The starting design is an 84-residue helical minibinder directed at a bacterial HigB family toxin from a type II toxin-antitoxin system.

Target sequence: MKVISKKPLKEFWLKNPETESQLKSWFKEVSKATWESPADIKQDYTKASILKGGRVVFNICGNRYRLIVEINFMRQWVFIRFIGTHKDYDKLDAQTI

Starting binder: DDMFLEALIIMIDELEFIEDQVDEEYKKRIQRLKKILKSFKREYKAAEGNDEAMEEFEILIEILIELYAELMDMLEDEIYGDDD

Backbone model:
């Protein structure tokens, strides 16, 4: 899939160095993946939260951080919508950010 | 709301982020692609409401995304760093 873009991940791990390894691994896995449905994502990321409209919430560094993406399965595009602490995540609406 | 327009905006933003982090040869390629994307974004927005033009622009945007992805893959080690 095409992750659009890697910039938000790099900006985040520069400020939160403990996330660098897992965010790089996540990017490599998603870039190689050909997910055709939310079920494919759950098979690879069993703790991911599947939302409506192609949105998915990933846990990074256990439960400390959240990564929200929006996926177009037909085009194989992945948009990064949010990366932050679980505390910041609790303040937003994951379905509309 | 328009995923194609969003993709263009995000790609331009990333190209601006990385252009000063690479060798001069790659900087020129990044700047050229950035100019193409910015010009295309203006034309894409102007074509709103013209269904035939929009269909052609959507095909071209997908080609531009592929060129962008190829450039990012070539530069990954220099910009986003690898361990070891």
């Amino acid at each position: 899939m095409k992750v659009i873009s890697k910039k938000p991940l790099k900006e985040f791990w520069l400020k939160n160095p403990e996330t660098e390894s897992q965010l790089k691994s996540w990017f490599k896995e998603v870039s190689k993946a050909t997910w055709e449905s939310p079920a494919d994502i759950k098979q690879d990321y069993t703790k991911a939260s599947i939302l409506k409209g192609g949105r998915v919430v990933f846990n990074i560094c256990g439960n400390r951080y959240r990564l929200i993406v929006e996926i177009n399965f037909m085009r194989q595009w992945v948009f990064i919508r949010f990366i932050g602490t679980h505390k910041d995540y609790d303040k937003l609406d994951a379905q509309t950010i | 709301d328009d995923m194609f327009l969003e993709a263009l905006i995000i790609m331009i933003d990333e190209l601006e982020f990385i252009e000063d982090q690479v060798d001069e040869e790659y900087k020129k390629r990044i700047q050229r692609l950035k100019k193409i994307l910015k010009s295309f974004k203006r034309e894409y927005k102007a074509a709103e409401g013209n269904d035939e033009a929009m269909e052609e622009f959507e095909i071209l945007i997908e080609i531009l995304i592929e060129l962008y992805a190829e450039l990012m893959d070539m530069l990954e080690d220099e910009i986003y760093g690898d361990d070891d």

Every structure and outcome here is a computed prediction, untested by experiment.

The binder lays its first and third helices against the toxin. Its Met3, Phe4, Ala7, Ile10 and Ile65 cover a surface formed by target strand residues Ile4, Trp77 and Phe79. Around this patch, acidic binder side chains pair with the target's Lys2, Lys6, Lys7, Arg75 and Arg81. Every replacement is made in the binder, and each variant is compared with the baseline, the best design so far.

## Position 13

Problem: What happens when p.Asp13Leu exchanges an acid in the first helix for a hydrophobic side chain?

Solution: The variant ranks far lower. Asp13 lies against target Lys7 and forms a salt bridge with it, whereas the variant cannot be placed reliably on the target. Leucine offers lysine no countercharge, a plausible cause of the drop.

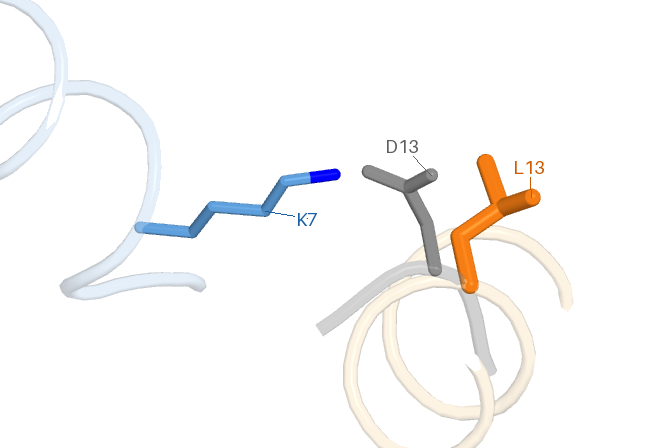
The p.Asp13Leu replacement beside target Lys7, with the old side chain gray, the new one orange and the target blue. Dashes in these pictures mark polar contacts in a single prediction; the description keeps to bonds found in a majority of the models.

## Position 18

Problem: Does p.Ile18Val, which trims a carbon from a first-helix side chain, matter?

Solution: It ranks higher and becomes the baseline. Neither isoleucine nor valine keeps up any contact with the target here, so the contacts do not explain the gain. Val18 is carried forward.

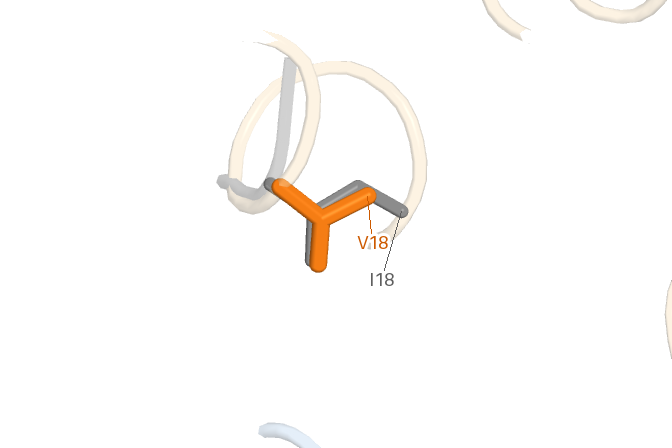
The p.Ile18Val replacement, with no target residue near enough to draw.

## Positions 3 and 76

Problem: How does p.Met3Pro in the first helix fare together with p.Glu76Gln in the third?

Solution: The ranking is essentially unchanged, and neither is kept. Proline retains methionine's contacts with target Trp77 and Phe79 but misses target Asn72. Gln76 turns a salt bridge with target Lys6 into a hydrogen bond, while binder Tyr80 gains a hydrogen bond to the backbone of target Lys7. These effects may be small, or they may cancel.

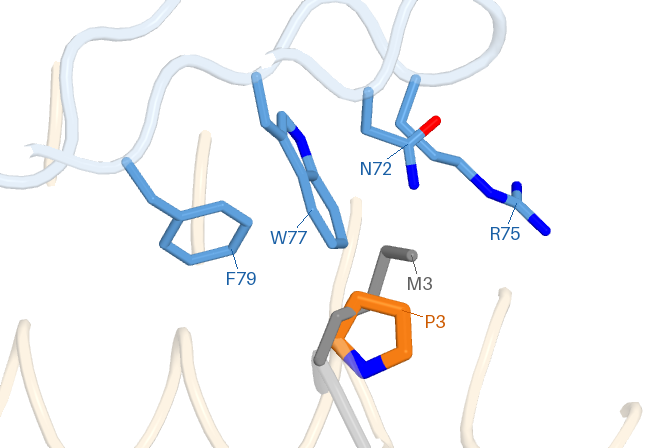
The p.Met3Pro replacement among target Asn72, Arg75, Trp77 and Phe79.

## Positions 4, 62, 76 and 82

Problem: What comes of combining p.Phe4Met, p.Glu62Trp, p.Glu76Ile and p.Asp82Tyr?

Solution: This combination ranks much lower. Phe4 rests on target Arg75 and Trp77, while Met4 only grazes the tryptophan. Salt bridges from Glu62, Glu76 and Asp82 to target Arg75, Lys6 and Lys24 give way to packing against target Arg75, Phe27 and Lys24, respectively. Removing so much negative charge opposite a basic surface may be costly, but no single replacement can be blamed.

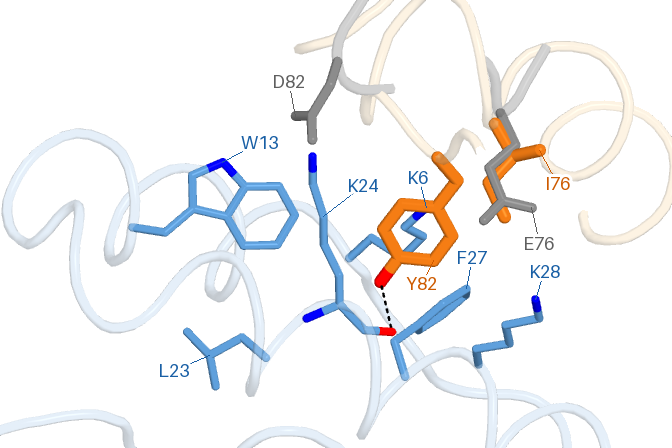
The p.Asp82Tyr and p.Glu76Ile replacements near target Lys6, Lys24 and Phe27, with the old binder laid onto the new pose.

## Positions 10, 14, 80 and 81

Problem: Where do p.Ile10Val, p.Glu14Thr, p.Tyr80Ser and p.Gly81Ala leave the design?

Solution: It ranks far below the baseline, with no dependable placement on the target. In the baseline, Ile10 touches target Ile4, Ser5 and Phe79, and Glu14 hydrogen-bonds to the target backbone. Tyr80 lies against target Lys6, Lys10 and Trp13, and Gly81 brushes target Lys24. Shortening three interface side chains together probably removes support from both helices.

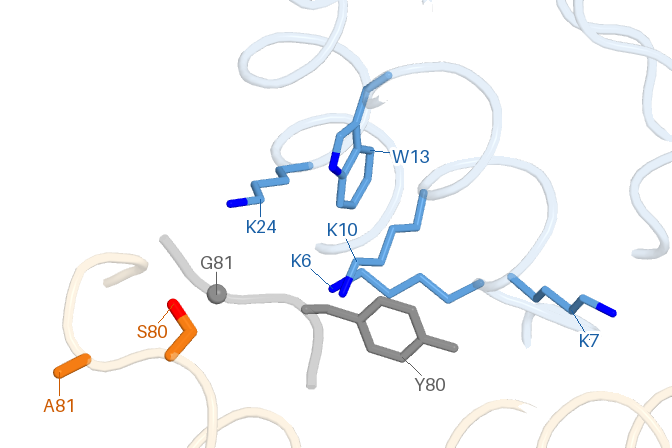
The p.Tyr80Ser and p.Gly81Ala replacements near target Lys6, Lys10, Trp13 and Lys24, with the variant laid onto the earlier pose.

## Position 17

Problem: What does adding a hydroxyl to a first-helix ring, p.Phe17Tyr, do?

Solution: The variant ranks about level, so Phe17 stays. Phenylalanine lies against target Lys7 and Lys10, whose long carbon chains suit an aromatic face. Tyrosine keeps only the former contact, and binder Asp13 stops packing against that same lysine, losses that appear tolerable.

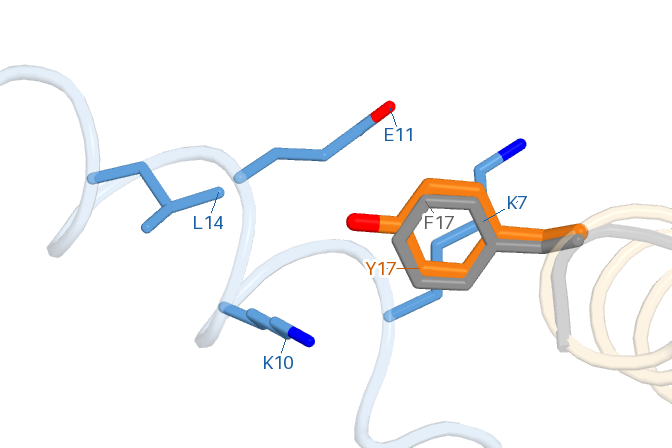
The p.Phe17Tyr replacement beside target Lys7, Lys10, Glu11 and Leu14.

## Positions 66 and 68

Problem: How does the design respond to p.Glu66Arg with p.Tyr68Phe, both in the third helix?

Solution: The pair ranks far lower. Glu66 forms a salt bridge with target Lys2, whereas arginine, positive like the lysine, finds no lasting partner. Position 68 merely shifts a glancing contact from target Ser5 to target Ile4. The charge reversal is the likelier cause, although it is not tested alone.

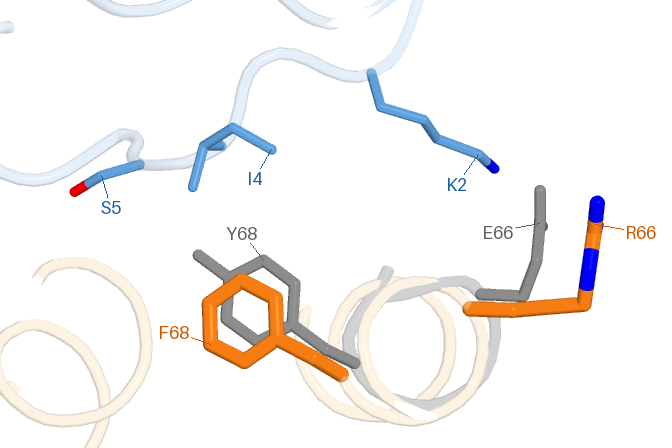
The p.Glu66Arg and p.Tyr68Phe replacements near target Lys2, Ile4 and Ser5.

## Position 6

Problem: What follows from p.Glu6Lys, a charge reversal in the first helix?

Solution: The ranking hardly moves, and Glu6 remains. Glutamate pairs with target Arg81. Lysine sits near that like charge, but it also forms a salt bridge with target Glu70 and leans on target Phe79. Having partners of both signs within reach may explain the tolerance.

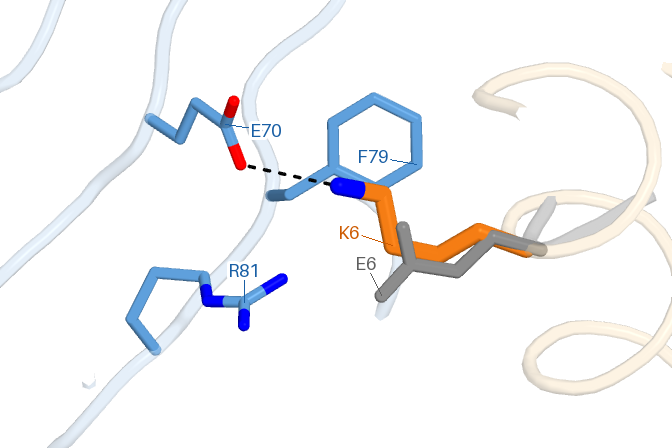
The p.Glu6Lys replacement among target Glu70, Phe79 and Arg81.

## Position 14

Problem: How does p.Glu14Met, a nonpolar side chain of similar length in the first helix, compare?

Solution: Methionine ranks much lower. Glu14 touches target Ser5 and hydrogen-bonds to the backbone of target Lys6 and Lys7. Met14 fits against target Ser5 and Lys7 but loses those bonds. A carboxylate is a good acceptor for backbone amides, and filling the space seems a poor substitute.

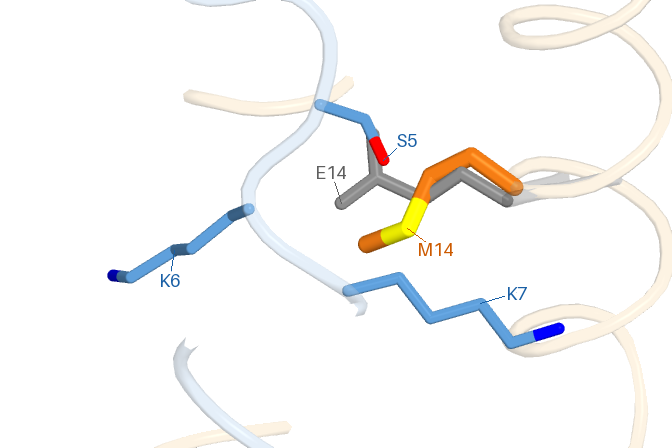
The p.Glu14Met replacement beside target Ser5, Lys6 and Lys7.

## Position 4

Problem: What is the effect of p.Phe4Tyr, near the beginning of the first helix?

Solution: This variant ranks lower. The ring still rests on target Arg75 and Trp77, and its hydroxyl adds a hydrogen bond to the arginine. However, binder Glu62 loses its contact with target Trp77, so the new bond may come at a neighbour's expense.

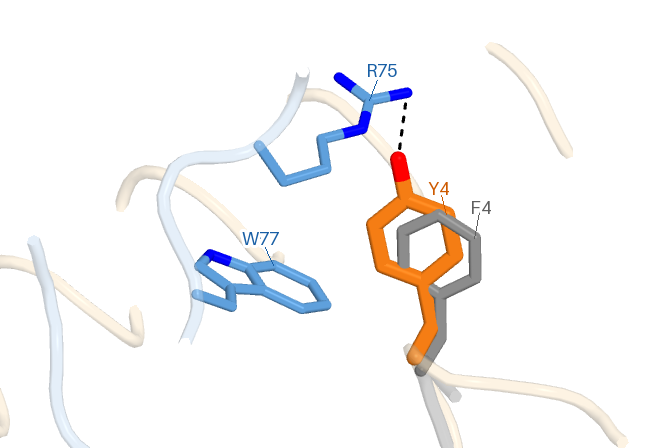
The p.Phe4Tyr replacement against target Arg75 and Trp77.

## Positions 17, 76, 79 and 80

Problem: Taken together, what do p.Phe17Asn, p.Glu76Val, p.Ile79Tyr and p.Tyr80Glu produce?

Solution: They produce a far lower ranking, and the binder's position becomes uncertain. The baseline surrounds target Lys10 with the rings of Phe17 and Tyr80 and a hydrogen bond from the backbone of Ile79, while Glu76 pairs with target Lys6. Losing both rings may undo this part of the interface, though the four effects cannot be separated.

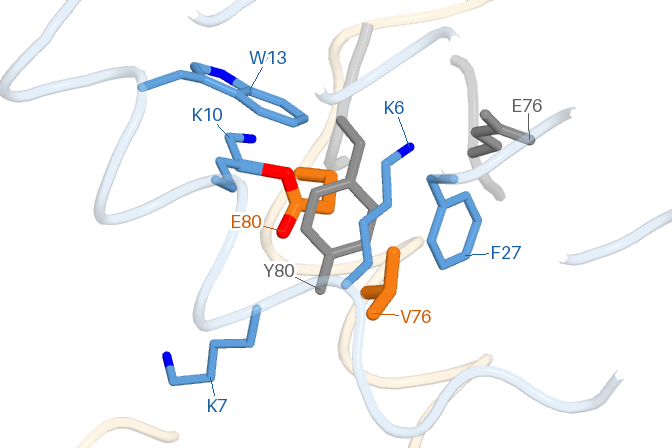
The p.Tyr80Glu and p.Glu76Val replacements near target Lys6, Lys10, Trp13 and Phe27.

## Positions 4, 10, 14 and 21

Problem: Where does a variant with p.Phe4Gln, p.Ile10Leu, p.Glu14Gln and p.Gln21Ala land?

Solution: It ranks much lower, without a trustworthy model of the complex. It gives up the ring that meets target Arg75 and Trp77, reshapes the side chain over target Ile4 and Phe79, neutralizes Glu14 and removes the amide that bonds to target Lys10. Any of these could contribute.

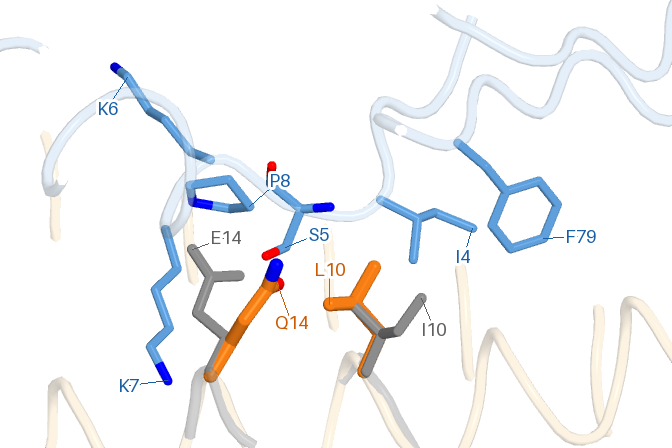
The p.Glu14Gln and p.Ile10Leu replacements near target Ile4, Ser5, Lys6, Lys7 and Phe79, with the variant laid onto the earlier pose.

## Positions 6, 14, 66 and 79

Problem: What about p.Glu6Tyr, p.Glu14Val, p.Glu66Pro and p.Ile79Ala in one variant?

Solution: The set ranks far lower, and no convincing arrangement on the target emerges. Gone are the acids that engage target Arg81, target Lys2 and the target backbone, and proline may distort the third helix. Ile79 bonds to target Lys10 through its backbone, which alanine could in principle also do.

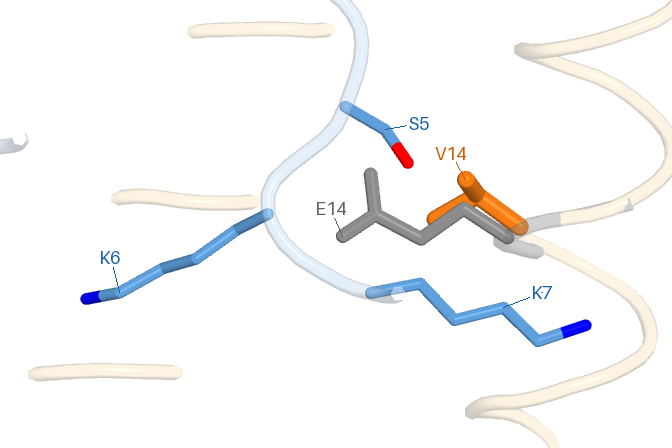
The p.Glu14Val replacement near target Ser5, Lys6 and Lys7, with the variant laid onto the earlier pose.

## Positions 13, 17, 76 and 81

Problem: How do p.Asp13Asn, p.Phe17Trp, p.Glu76Gln and p.Gly81Arg fare as a group?

Solution: Together they rank far below the baseline. Asn13 loses aspartate's hold on target Lys7, and Gln76 only skims target Lys6 and Phe27 in place of a salt bridge. Trp17 preserves the contacts with target Lys7 and Lys10, while Arg81 lacks even glycine's faint touch on target Lys24. As with p.Asp13Leu, the missing charge at position 13 is a reasonable suspect.

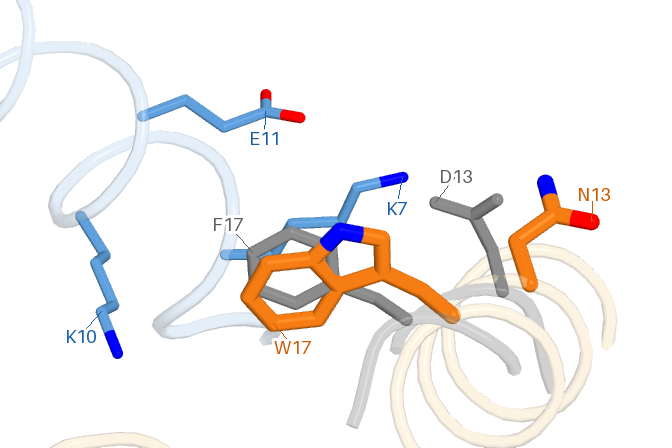
The p.Phe17Trp and p.Asp13Asn replacements beside target Lys7, Lys10 and Glu11.

## Position 58

Problem: Does reversing a third-helix charge with p.Glu58Lys change the ranking?

Solution: It stays about the same, and the replacement is not kept. Glu58 forms a salt bridge with target Arg75, while lysine makes no persistent contact. The bridge may be dispensable because binder Glu62 also pairs with that arginine.

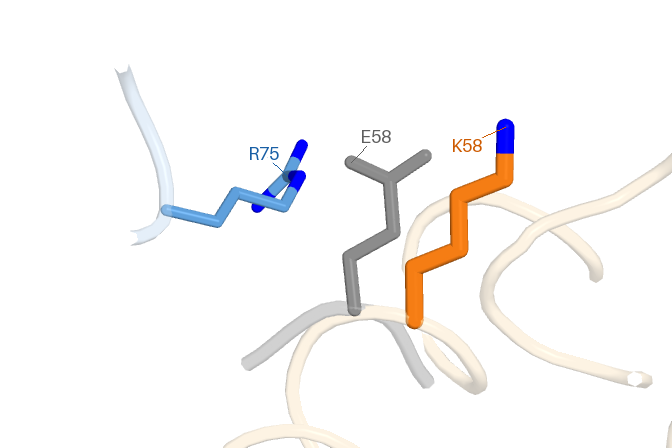
The p.Glu58Lys replacement near target Arg75.

## Positions 1, 45, 65 and 76

Problem: What results from p.Asp1Gln, p.Lys45Val, p.Ile65Val and p.Glu76Gln?

Solution: The variant ranks higher, and all four enter the baseline. Position 1 and second-helix position 45 have no stable target contact before or after. Val65 keeps isoleucine's contacts with target Lys2 and Trp77, and Gln76 hydrogen-bonds to target Lys6 instead of forming a salt bridge. Binder Glu62 settles against target Arg75 as binder Glu58 lets go, and binder Tyr80 bonds to the backbone of target Lys7. No replacement can be credited individually.

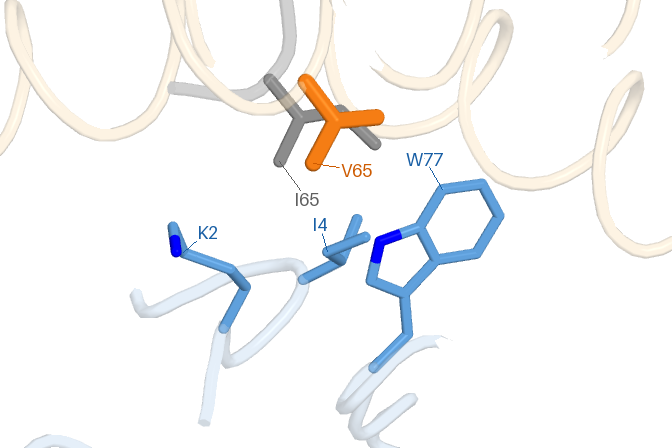
The p.Ile65Val replacement among target Lys2, Ile4 and Trp77.

## Positions 10 and 82

Problem: How does p.Ile10Leu behave alongside p.Asp82Ile in the binder's tail?

Solution: This pair ranks higher, and both are carried forward. Leu10 keeps contact with target Ile4 and Phe79 but leaves target Ser5. Position 82 trades salt bridges with target Lys6 and Lys24 for a seat against target Lys24, Phe27 and Lys28, where a ring and two lysine stems offer nonpolar surface. Binder Val65 shifts from target Lys2 to target Ile4, and the newly gained hydrogen bonds of binder Gln76 and Tyr80 disappear. The tail's packing plausibly helps, but its effect is not isolated.

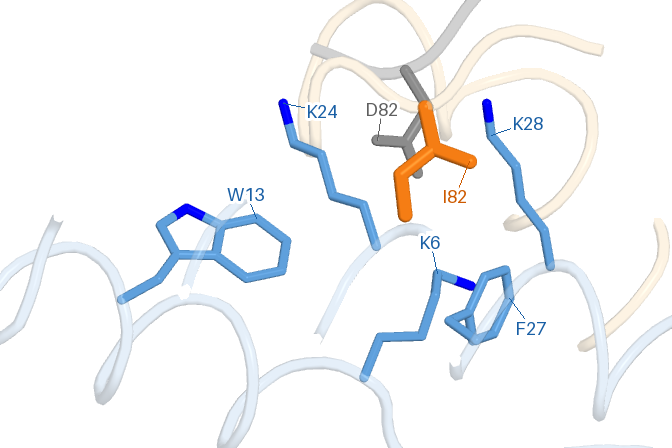
The p.Asp82Ile replacement near target Lys6, Trp13, Lys24, Phe27 and Lys28.

## Position 10

Problem: What happens when p.Leu10Tyr puts a ring into the first helix's contact face?

Solution: The two designs rank about equally, so Leu10 stays. Tyrosine retains the contacts with target Ile4 and Phe79 and adds a hydrogen bond to target Arg81. Binder Met3 exchanges target Trp77 for target Glu70, and binder Glu6 comes off target Phe79, perhaps offsetting the new bond.

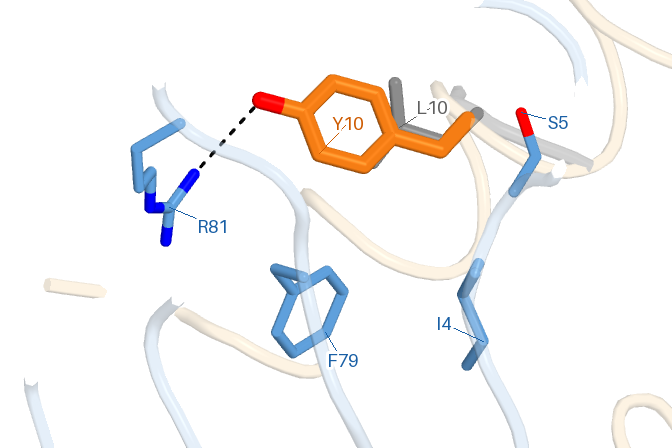
The p.Leu10Tyr replacement among target Ile4, Ser5, Phe79 and Arg81.

## What the target wants

The best design ranks far higher than the start and has a confidently predicted interface. It carries p.Asp1Gln, p.Ile10Leu, p.Ile18Val, p.Lys45Val, p.Ile65Val, p.Glu76Gln and p.Asp82Ile.

Final binder: QDMFLEALILMIDELEFVEDQVDEEYKKRIQRLKKILKSFKREYVAAEGNDEAMEEFEILIEILVELYAELMDMLQDEIYGIDD

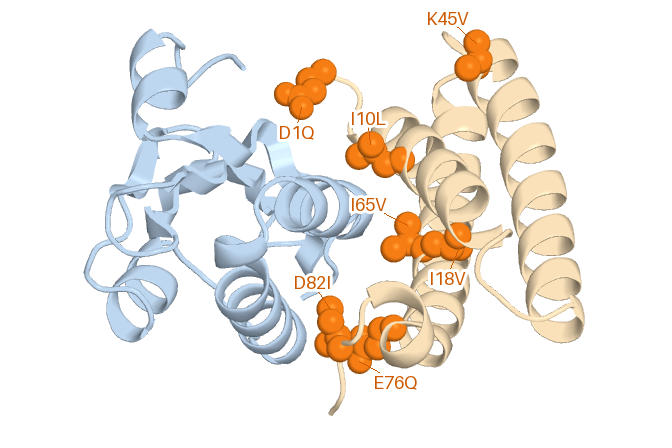
The final complex, with the target pale blue, the binder pale orange and side chains that differ from the start as orange spheres.

The predictions favor a nonpolar cover for target Ile4, Trp77 and Phe79, supplied by binder Met3, Phe4, Ala7, Leu10 and Val65. Position 10 accepts leucine or tyrosine, whereas position 4 prefers phenylalanine to tyrosine. The best design also holds rings at binder positions 17 and 80 against the target's lysine-rich helix, and a hydrophobic residue at 82 against target Phe27, with binder Asp83 pairing with target Lys28.

They also favor particular binder acids: most clearly Asp13 for target Lys7 and Glu14 for the nearby target backbone, and probably Glu66 for target Lys2 and Glu62 for target Arg75. Negative charge seems less important at binder positions 6, 58 and 76. The changes to avoid, on these predictions, are nonpolar replacements at 13 or 14 and combinations that strip several interface acids or rings at once. An extra hydrogen bond is no assurance of better predicted binding, especially when neighbouring contacts are lost with it.